# Tuning an antibody Fv against an aspartyl protease

The target is an aspartyl protease, or possibly one domain of it, and the binder is an antibody Fv.

Target sequence: MGHKIVKAKIAGKGEREVDLLIDTGSTYTWIDKAILQAIGVERKAKHKFKTIEGKIVERDIGEAKIKVENKETSTITVFAEPEDAKVLGVYALEGLMLEFDPASGKLKPSEIALAV

Starting Fv: VH: QVQLLESGGKLVKPGGSLRLSCAASGFDFSFHGMIWIRQAPGKGLEWISYIGPPTGKKIYADSLMGRFTISRDNAKNSLYLQMNSLRTEDTAVYYCARARLGGFPGFISEEDGRHWGQGTLVTVSS VL: DIVMTQSPLSLPVTPGEPASISCRSSQSLLDFFGRNQLEWYLQKPGQSPQLLIYLASFRASGVPDRFSGSGSGTDFTLKISRVEAEDAGVYYCMQDFRRPLTFGGGTKVEIK

Predicted complex (target, then binder):
């Protein structure tokens, strides 16, 4: 079973297109810190993570607009280091009202209706 | 130091309405999903509603039949549950909880998992 | 919805003896990065549930090392190596892999 990559536009004060791995097991969306900084996304908080080896690291997090397949939402973004995976996470998928279909390998509209 | 404190639970009659509140402190509230879970007396745990960050997707258990509305006020670090058309089977202790951050690529989360409030009792009875 | 099935429903235990609780999910809880999205809780009488184990095998802060979690995919086990009186209560497994979040039916551990 292969990984699925999708094109997304990340917007703050500016906008950039990125390729992201769809990761339905990841809570936040992870974007290269240089990209987030270049488009003016603010570092609003820090979050602690533990590596597999048990080392504690910190990453900055902020909020950005993300656009995928003509849908858009505000979502939590992590300022990823160059070595970190770059992923489209669950909070972004939820906000976009999209879900990943592993059988087809495609994103599809979520049938869950939110109060709109 | 994460704290969640529910309030607003009381005795109401069937058909009535009630609003529950959950005050949050000790973490960056607007970056976390929040949930309501209930437990009827002597019964197991039932998830009933979720709201994603920052002002994101709302999800409800089918059993609520559209009678409850979850909301959040990130400026006040507060989560709410508006309950309408209450029935006797809605009698329960209602907990708010911070949704656990489930996974991150290449990492194990540092947080100690899900944090729950003490609960607030809602009794629906004539 | 992912169905969580616990066994046994009731588990009387003599102090100092081991205890083992099983949890089975109707779908795999294993994500792309090898993490099992499974938690264990203890609810003591009159209290809210307290997290014991997250990601199937990691102890939450302050949880004694006599508690251990194991398993992967669909089959998970919570073990208590030597049960103490304070371990009495109802144990729940819960999945956080897909919404809605779902709980097992609970296992009541009673100290004889």
């Amino acid at each position: 079973m292969g990984h699925k990559i999708v094109k997304a536009k990340i917007a703050g004060k500016g906008e950039r297109e990125v390729d992201l791995l769809i990761d339905t097991g990841s809570t936040y969306t992870w974007i290269d810190k240089a990209i987030l900084q270049a488009i003016g996304v603010e570092r609003k908080a820090k979050h602690k993570f533990k590596t597999i080896e048990g080392k504690i690291v910190e990453r900055d997090i902020g909020e950005a607009k993300i656009k995928v397949e003509n849908k858009e939402t505000s979502t939590i973004t992590v300022f990823a280091e160059p070595e970190d995976a770059k992923v489209l996470g669950v909070y972004a998928l939820e906000g976009l009202m999209l879900e990943f279909d592993p059988a087809s390998g495609k994103l599809k509209p979520s049938e869950i209706a939110l109060a709109v | 130091q994460v704290q969640l404190l529910e309030s607003g639970g009381k005795l109401v009659k069937p058909g009535g309405s009630l609003r529950l509140s959950c005050a949050a402190s000790g973490f960056d509230f607007s970056f976390h999903g929040m949930i309501w879970i209930r437990q009827a007396p002597g019964k197991g745990l039932e998830w009933i509603s979720y709201i994603g960050p920052p002002t994101g997707k709302k999800i409800y258990a089918d059993s609520l039949m559209g009678r409850f509305t979850i909301s959040r006020d990130n400026a006040k670090n507060s989560l709410y549950l508006q309950m309408n058309s209450l029935r006797t089977e809605d009698t329960a202790v209602y907990y708010c909880a911070r949704a656990r951050l489930g996974g991150f690529p290449g990492f194990i989360s540092e947080e100690d998992g899900r944090h729950w409030g003490q609960g607030t009792l809602v009794t629906v009875s004539s | 919805d992912i169905v969580m099935t616990q066994s046994p429903l009731s588990l009387p235990v003599t102090p100092g003896e081991p205890a083992s609780i099983s949890c089975r999910s109707s779908q795999s809880l294993l994500d792309f990065f090898g993490r099992n999205q499974l938690e264990w809780y203890l609810q003591k009488p009159g209290q809210s549930p307290q997290l014991l184990i997250y990601l199937a095998s990691f102890r939450a802060s302050g949880v004694p090392d006599r508690f251990s979690g194991s398993g992967s995919g669909t089959d998970f086990t919570l073990k208590i190596s030597r049960v103490e009186a304070e371990d009495a209560g109802v144990y729940y497994c819960m999945q956080d892999f897909r919404r809605p979040l779902t709980f097992g039916g609970g296992t009541k551990v009673e100290i004889k």

The site combines a loop around Thr27 and Tyr28, strands carrying Trp30, Lys50 and Ile76, and a helix bearing Tyr91 and Glu94. Binder residues are labelled VH or VL, and all others belong to the target. Numbering runs sequentially along each chain rather than following an antibody scheme.

Nothing here is measured in a lab: every structure and outcome is a computed prediction. Each mutant is built on, and compared with, the best design so far, called the parent sequence.

## 1. CDR-H2, H3 and L1

The predicted binding call for VH Lys57 to Arg, VH Gly102 to Lys and VL Phe32 to Tyr is a gain. VH Arg57 stays against Glu94 and Ile112, trading Leu114 for Met97. VH Lys102 keeps the backbone hydrogen bond to Thr27 and adds contact with Gly25, while VL Tyr32 shifts from His3 to Met1 and Phe100. The larger side chains may cover more surface, though none can be credited alone. All three enter the parent sequence.

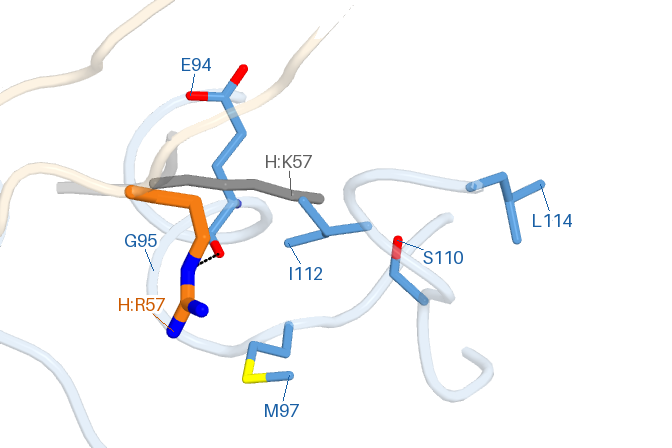
VH Lys57 to Arg near Glu94, Met97 and Ile112, with the old side chain gray, the new one orange and target residues blue. The close-ups each come from a single predicted structure, whose polar contacts are dashed; a bond that most other predictions lack is treated as absent in the text.

## 2. CDR-H2 and H3

VH Thr55 to Tyr with VH Phe104 to Val makes predicted binding no different. VH position 55 has no stable contact either way. The VH Phe104 ring touches Ser26, Thr27, Tyr28, Trp30 and Phe49, whereas valine keeps only Trp30 and picks up Ala85 and Val87. Backbone hydrogen bonds appear from VH Lys102 to Thr27 and VH Gly106 to Ile52, perhaps compensating. Neither substitution is kept.

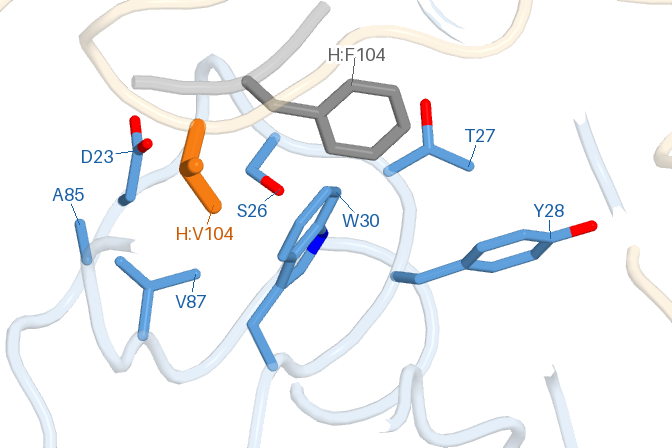
VH Phe104 to Val near Tyr28, Trp30, Ala85 and Val87.

## 3. CDR-H3 and L3

Computationally, the binder carrying VH Phe104 to Asn and VL Arg99 to Lys binds more favorably than the parent sequence. VH Asn104 gives up most of the ring's contacts, but lies against Trp30 and Val87 and hydrogen-bonds to the Ala85 backbone. VL Lys99 preserves the salt bridge to Glu94. Nearby, VH Leu101 reaches Phe49 and VH Lys102 pairs backbones with Thr27, so a smaller residue may let the loop settle better. Both substitutions carry forward.

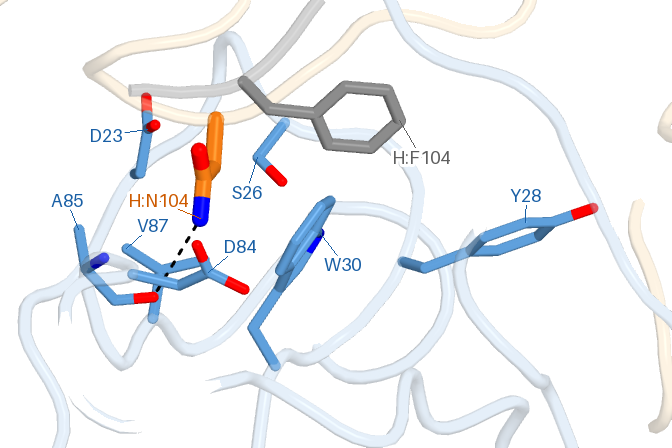
VH Phe104 to Asn near Trp30, Ala85 and Val87.

## 4. CDR-H2 and H3

Against the target, the variant with VH Pro54 to Lys and VH Ile108 to Asp is predicted to perform worse than the parent sequence. VH Lys54 gains a salt bridge to Glu63 and touches Ile76, but loses proline's fit against Ser74 and Thr75. VH Asp108 retains the backbone bond to Lys50 without isoleucine's packing. An exposed charge pair probably cannot repay those losses, and both are dropped.

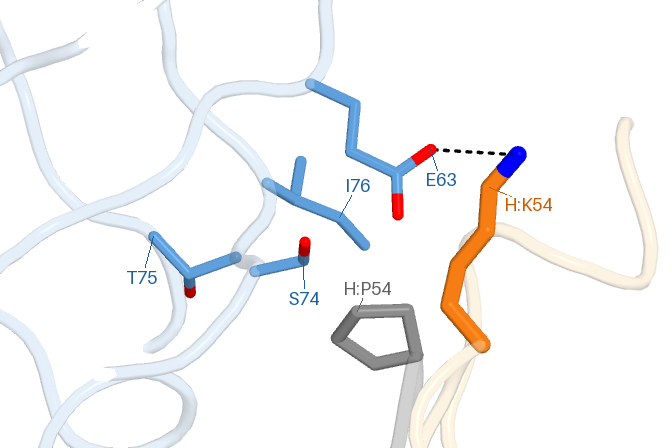
VH Pro54 to Lys beside Glu63, Ser74, Thr75 and Ile76.

## 5. CDR-H2 and H3

For VH Pro54 to Ser with VH Ser109 to Arg, the computed binding call is a large loss. Serine holds none of proline's contacts with Glu63, Ser74 and Thr75. VH position 109 goes from grazing Phe49 and Lys50 to a backbone bond with Lys50, but the VL Lys99 salt bridge disappears, as do VH Ile59's contact with Ile112 and VH Leu101's with Phe49. Such scattered changes suggest the Fv sits differently. The parent sequence stands.

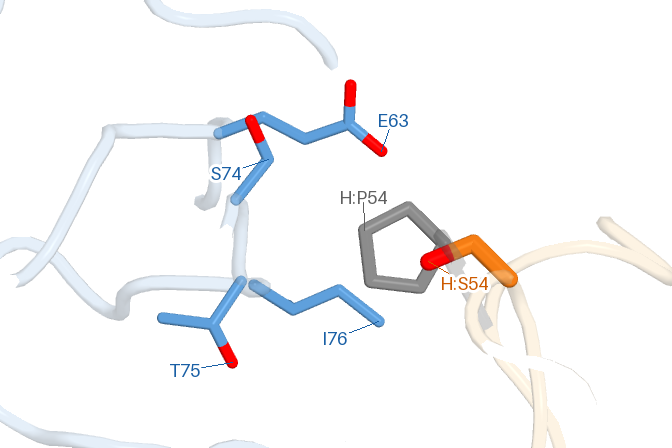
VH Pro54 to Ser beside Glu63, Ser74 and Thr75.

## 6. CDR-H2 and H3

VH Thr55 to Ile plus VH Ile108 to Leu makes modelled binding weaker. VH Leu108 keeps its hold on Lys50 and adds Ile52. However, VH Ile55 loses threonine's faint contact with Thr73, Ser74 and Gly95, and neighboring VH Pro54 comes away from its strands. That disturbance is a plausible cause, and the pair is discarded.

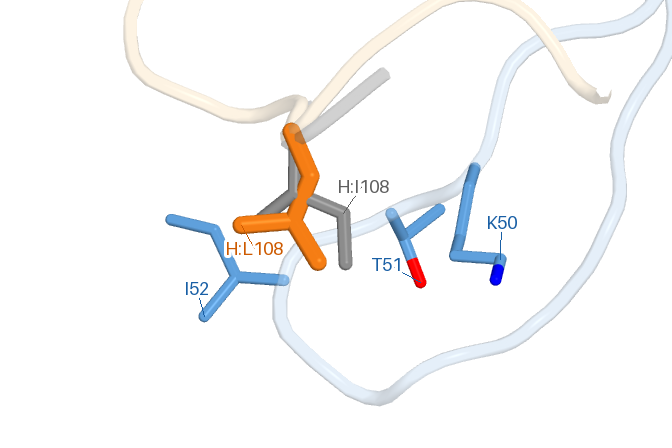
VH Ile108 to Leu near Lys50, Thr51 and Ile52.

## 7. CDR-H2 and L3

With VH Pro54 to Glu and VL Lys99 to Arg, the binder computationally compares unfavorably with the parent sequence. VH Glu54 only skims Ser74 and Thr75, and brings an acid to a position that faced acidic Glu63. VL Arg99 leaves Glu94 for Ala113 and Leu114. Since arginine bridges to Glu94 in earlier designs, its move may be a knock-on effect of losing proline. Neither is retained.

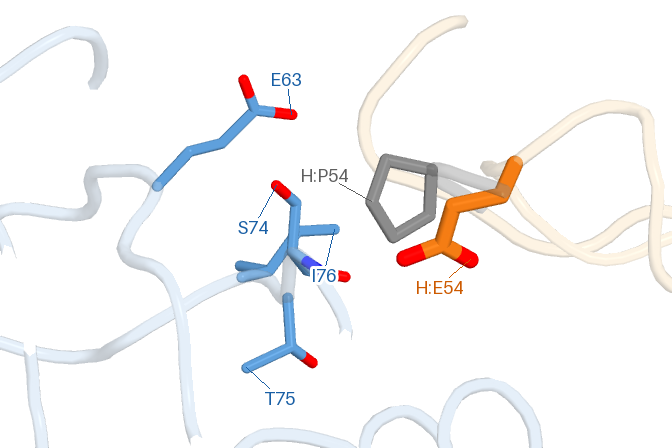
VH Pro54 to Glu beside Glu63, Ser74 and Thr75.

## 8. CDR-H2 and H3

The variant with VH Gly56 to Asn and VH Gly106 to Asn is predicted to outperform the parent sequence. VH position 56 has no lasting contact before or after. VH Gly106 merely brushes Lys50, Thr51 and Ile52, while asparagine rests on Asp84 and hydrogen-bonds to the Ala85 backbone. A short amide suits exposed backbone, making this the likelier contributor, though it is not tested alone. Both join the parent sequence.

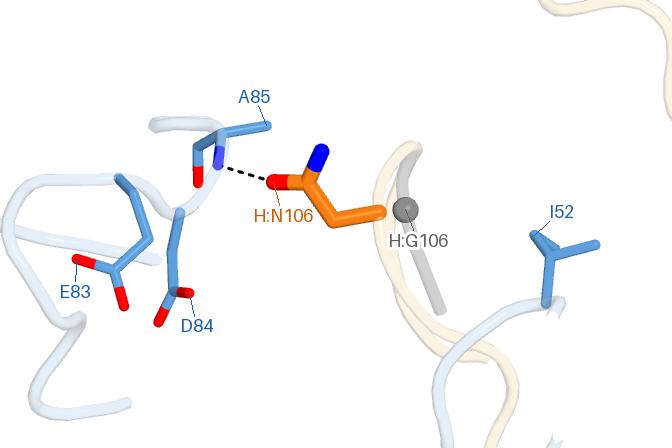
VH Gly106 to Asn near Ile52, Asp84 and Ala85.

## 9. CDR-H3 and L2

The predicted binding call for VH Glu111 to Asp with VL Phe58 to Asn is no change. Neither original residue engages the target steadily. VH Asp111 only grazes His47 and Lys48, and VL Asn58 stays clear, so there is little to win or lose. Neither is kept.

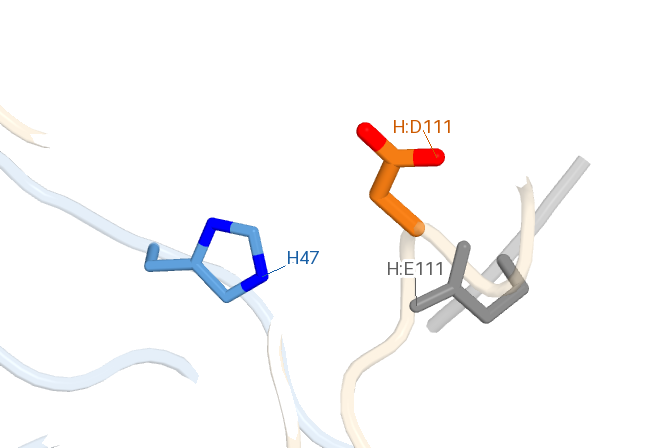
VH Glu111 to Asp near His47.

## 10. CDR-H3 and L3

VH Glu111 to Asp, now with VL Phe97 to Tyr, leaves expected binding about the same. Both positions lack stable contacts before and after. VH Asn106 loses touch with Asp84, suggesting that this contact is not critical. The parent sequence is unchanged.

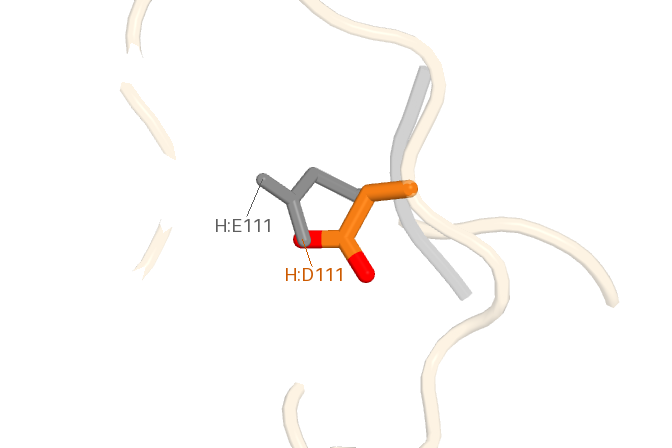
VH Glu111 to Asp, with no target residue close enough to draw.

## 11. CDR-H2

Computationally, the binder carrying VH Gly52 to Thr and VH Ile59 to Asp binds comparably to the parent sequence. Where glycine only skirts Glu94, threonine leans on Tyr91. VH Asp59 forfeits hydrophobic contact with Ile112 and puts a negative charge near Glu94. The effects may cancel, and neither substitution is adopted.

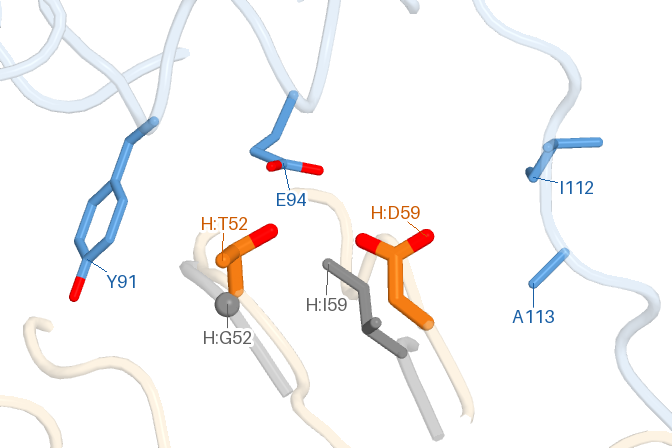
VH Gly52 to Thr and VH Ile59 to Asp near Tyr91, Glu94 and Ile112.

## 12. CDR-H1, H3 and L1

The variant combining VH Phe31 to Glu, VH Asn106 to Lys and VL Tyr32 to Ser performs worse than the parent sequence in the prediction. VH Glu31 keeps the backbone bond to Tyr28 and contact with Ile61 and Ile76, but loses Lys44 and Ala45. VH Lys106 gives up Asp84 and the Ala85 bond. VL Ser32 leaves His3 and hydrogen-bonds to Ile22 and Thr24. Those new bonds apparently cannot replace two aromatic rings and a well-placed amide, so all three are dropped.

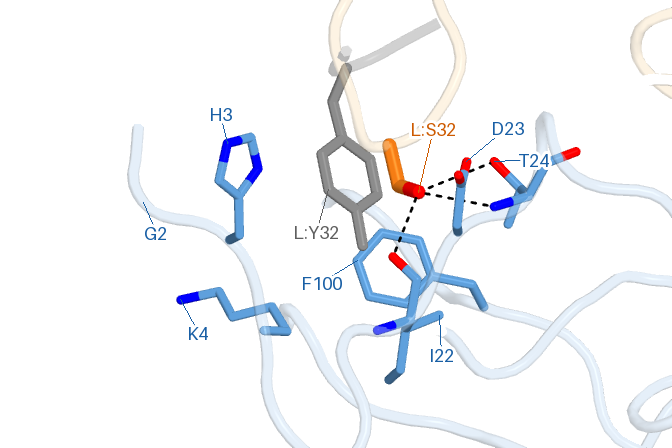
VL Tyr32 to Ser near His3, Ile22, Thr24 and Phe100.

## 13. CDR-H2, H3 and L3

For VH Gly52 to Ala, VH Glu110 to Asp and VL Lys99 to Tyr, the computed binding call is no change. VH Ala52 gains contact with Tyr91, while VH Asp110 loses the backbone bond to Lys48. The VL Lys99 salt bridge and VH Tyr50's contacts with Glu94 also vanish. The contacts don't readily explain a tie, unless those bonds are worth little or the Tyr91 contact offsets them. None carries forward.

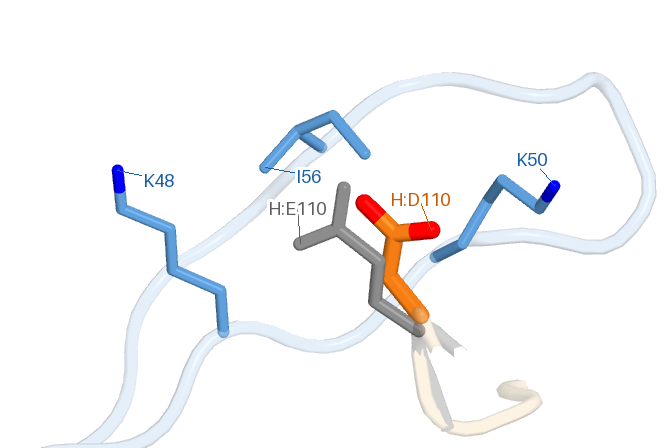
VH Glu110 to Asp near Lys48, Lys50 and Ile56.

## 14. CDR-H1 and H2

Together, VH Gly33 to Ser, VH Tyr50 to Phe and VH Pro53 to Ala make predicted binding much weaker. VH Ser33 adds a hydrogen bond and packing with Tyr91, VH Phe50 loses the hydrogen bond to Glu94, and VH Ala53 keeps Tyr91 but loses Ile76. Mutant 13 loses that Glu94 bond at no net cost, so crowding at Tyr91 or the missing proline seems more likely responsible. All three are rejected.

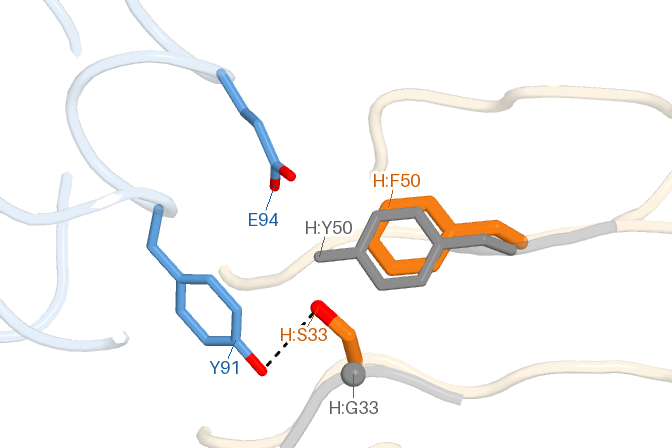
VH Gly33 to Ser and VH Tyr50 to Phe beside Tyr91 and Glu94.

## What the predictions favor

The best design is mutant 8, predicted to bind far better than the start. It carries VH Asn56, Arg57, Lys102, Asn104 and Asn106, plus VL Tyr32 and Lys99.

Final Fv: VH: QVQLLESGGKLVKPGGSLRLSCAASGFDFSFHGMIWIRQAPGKGLEWISYIGPPTNRKIYADSLMGRFTISRDNAKNSLYLQMNSLRTEDTAVYYCARARLKGNPNFISEEDGRHWGQGTLVTVSS VL: DIVMTQSPLSLPVTPGEPASISCRSSQSLLDYFGRNQLEWYLQKPGQSPQLLIYLASFRASGVPDRFSGSGSGTDFTLKISRVEAEDAGVYYCMQDFRKPLTFGGGTKVEIK

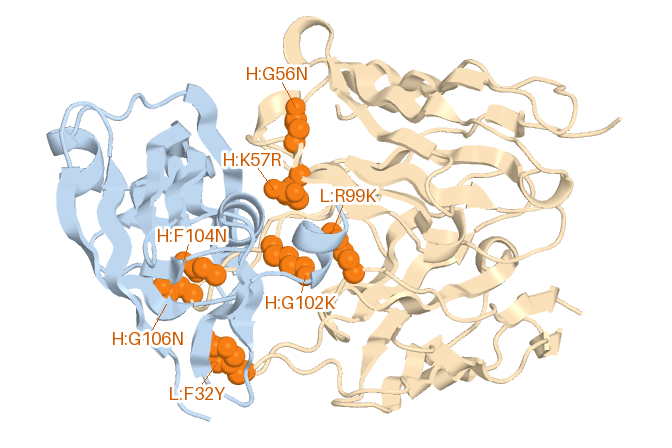
The final complex, with the target pale blue, the binder pale orange and side chains that differ from the start as orange spheres.

Because substitutions come in groups, each preference is an inference. The predictions favor a CDR-H3 that pairs backbones with Thr27, Lys48 and Lys50, with hydrophobic VH Leu101, Pro105 and Phe107 covering Tyr28, Val87, Trp30 and Phe49. Small amides suit VH positions 104 and 106, beside Trp30 and Ala85.

Compact, rigid VH Pro53 and Pro54 fit the surface from Ser74 to Ile76, with VH Gly33 against Tyr91. Aromatic rings suit VH position 31, against Ile61 and Ile76, and VL position 32, against His3 and Phe100. Basic residues at VH position 57 and VL position 99 complement Glu94, although that salt bridge appears dispensable.

The predictions argue against replacing either proline, disturbing the residues around Tyr91, or trading close packing for exposed charges and extra hydrogen bonds.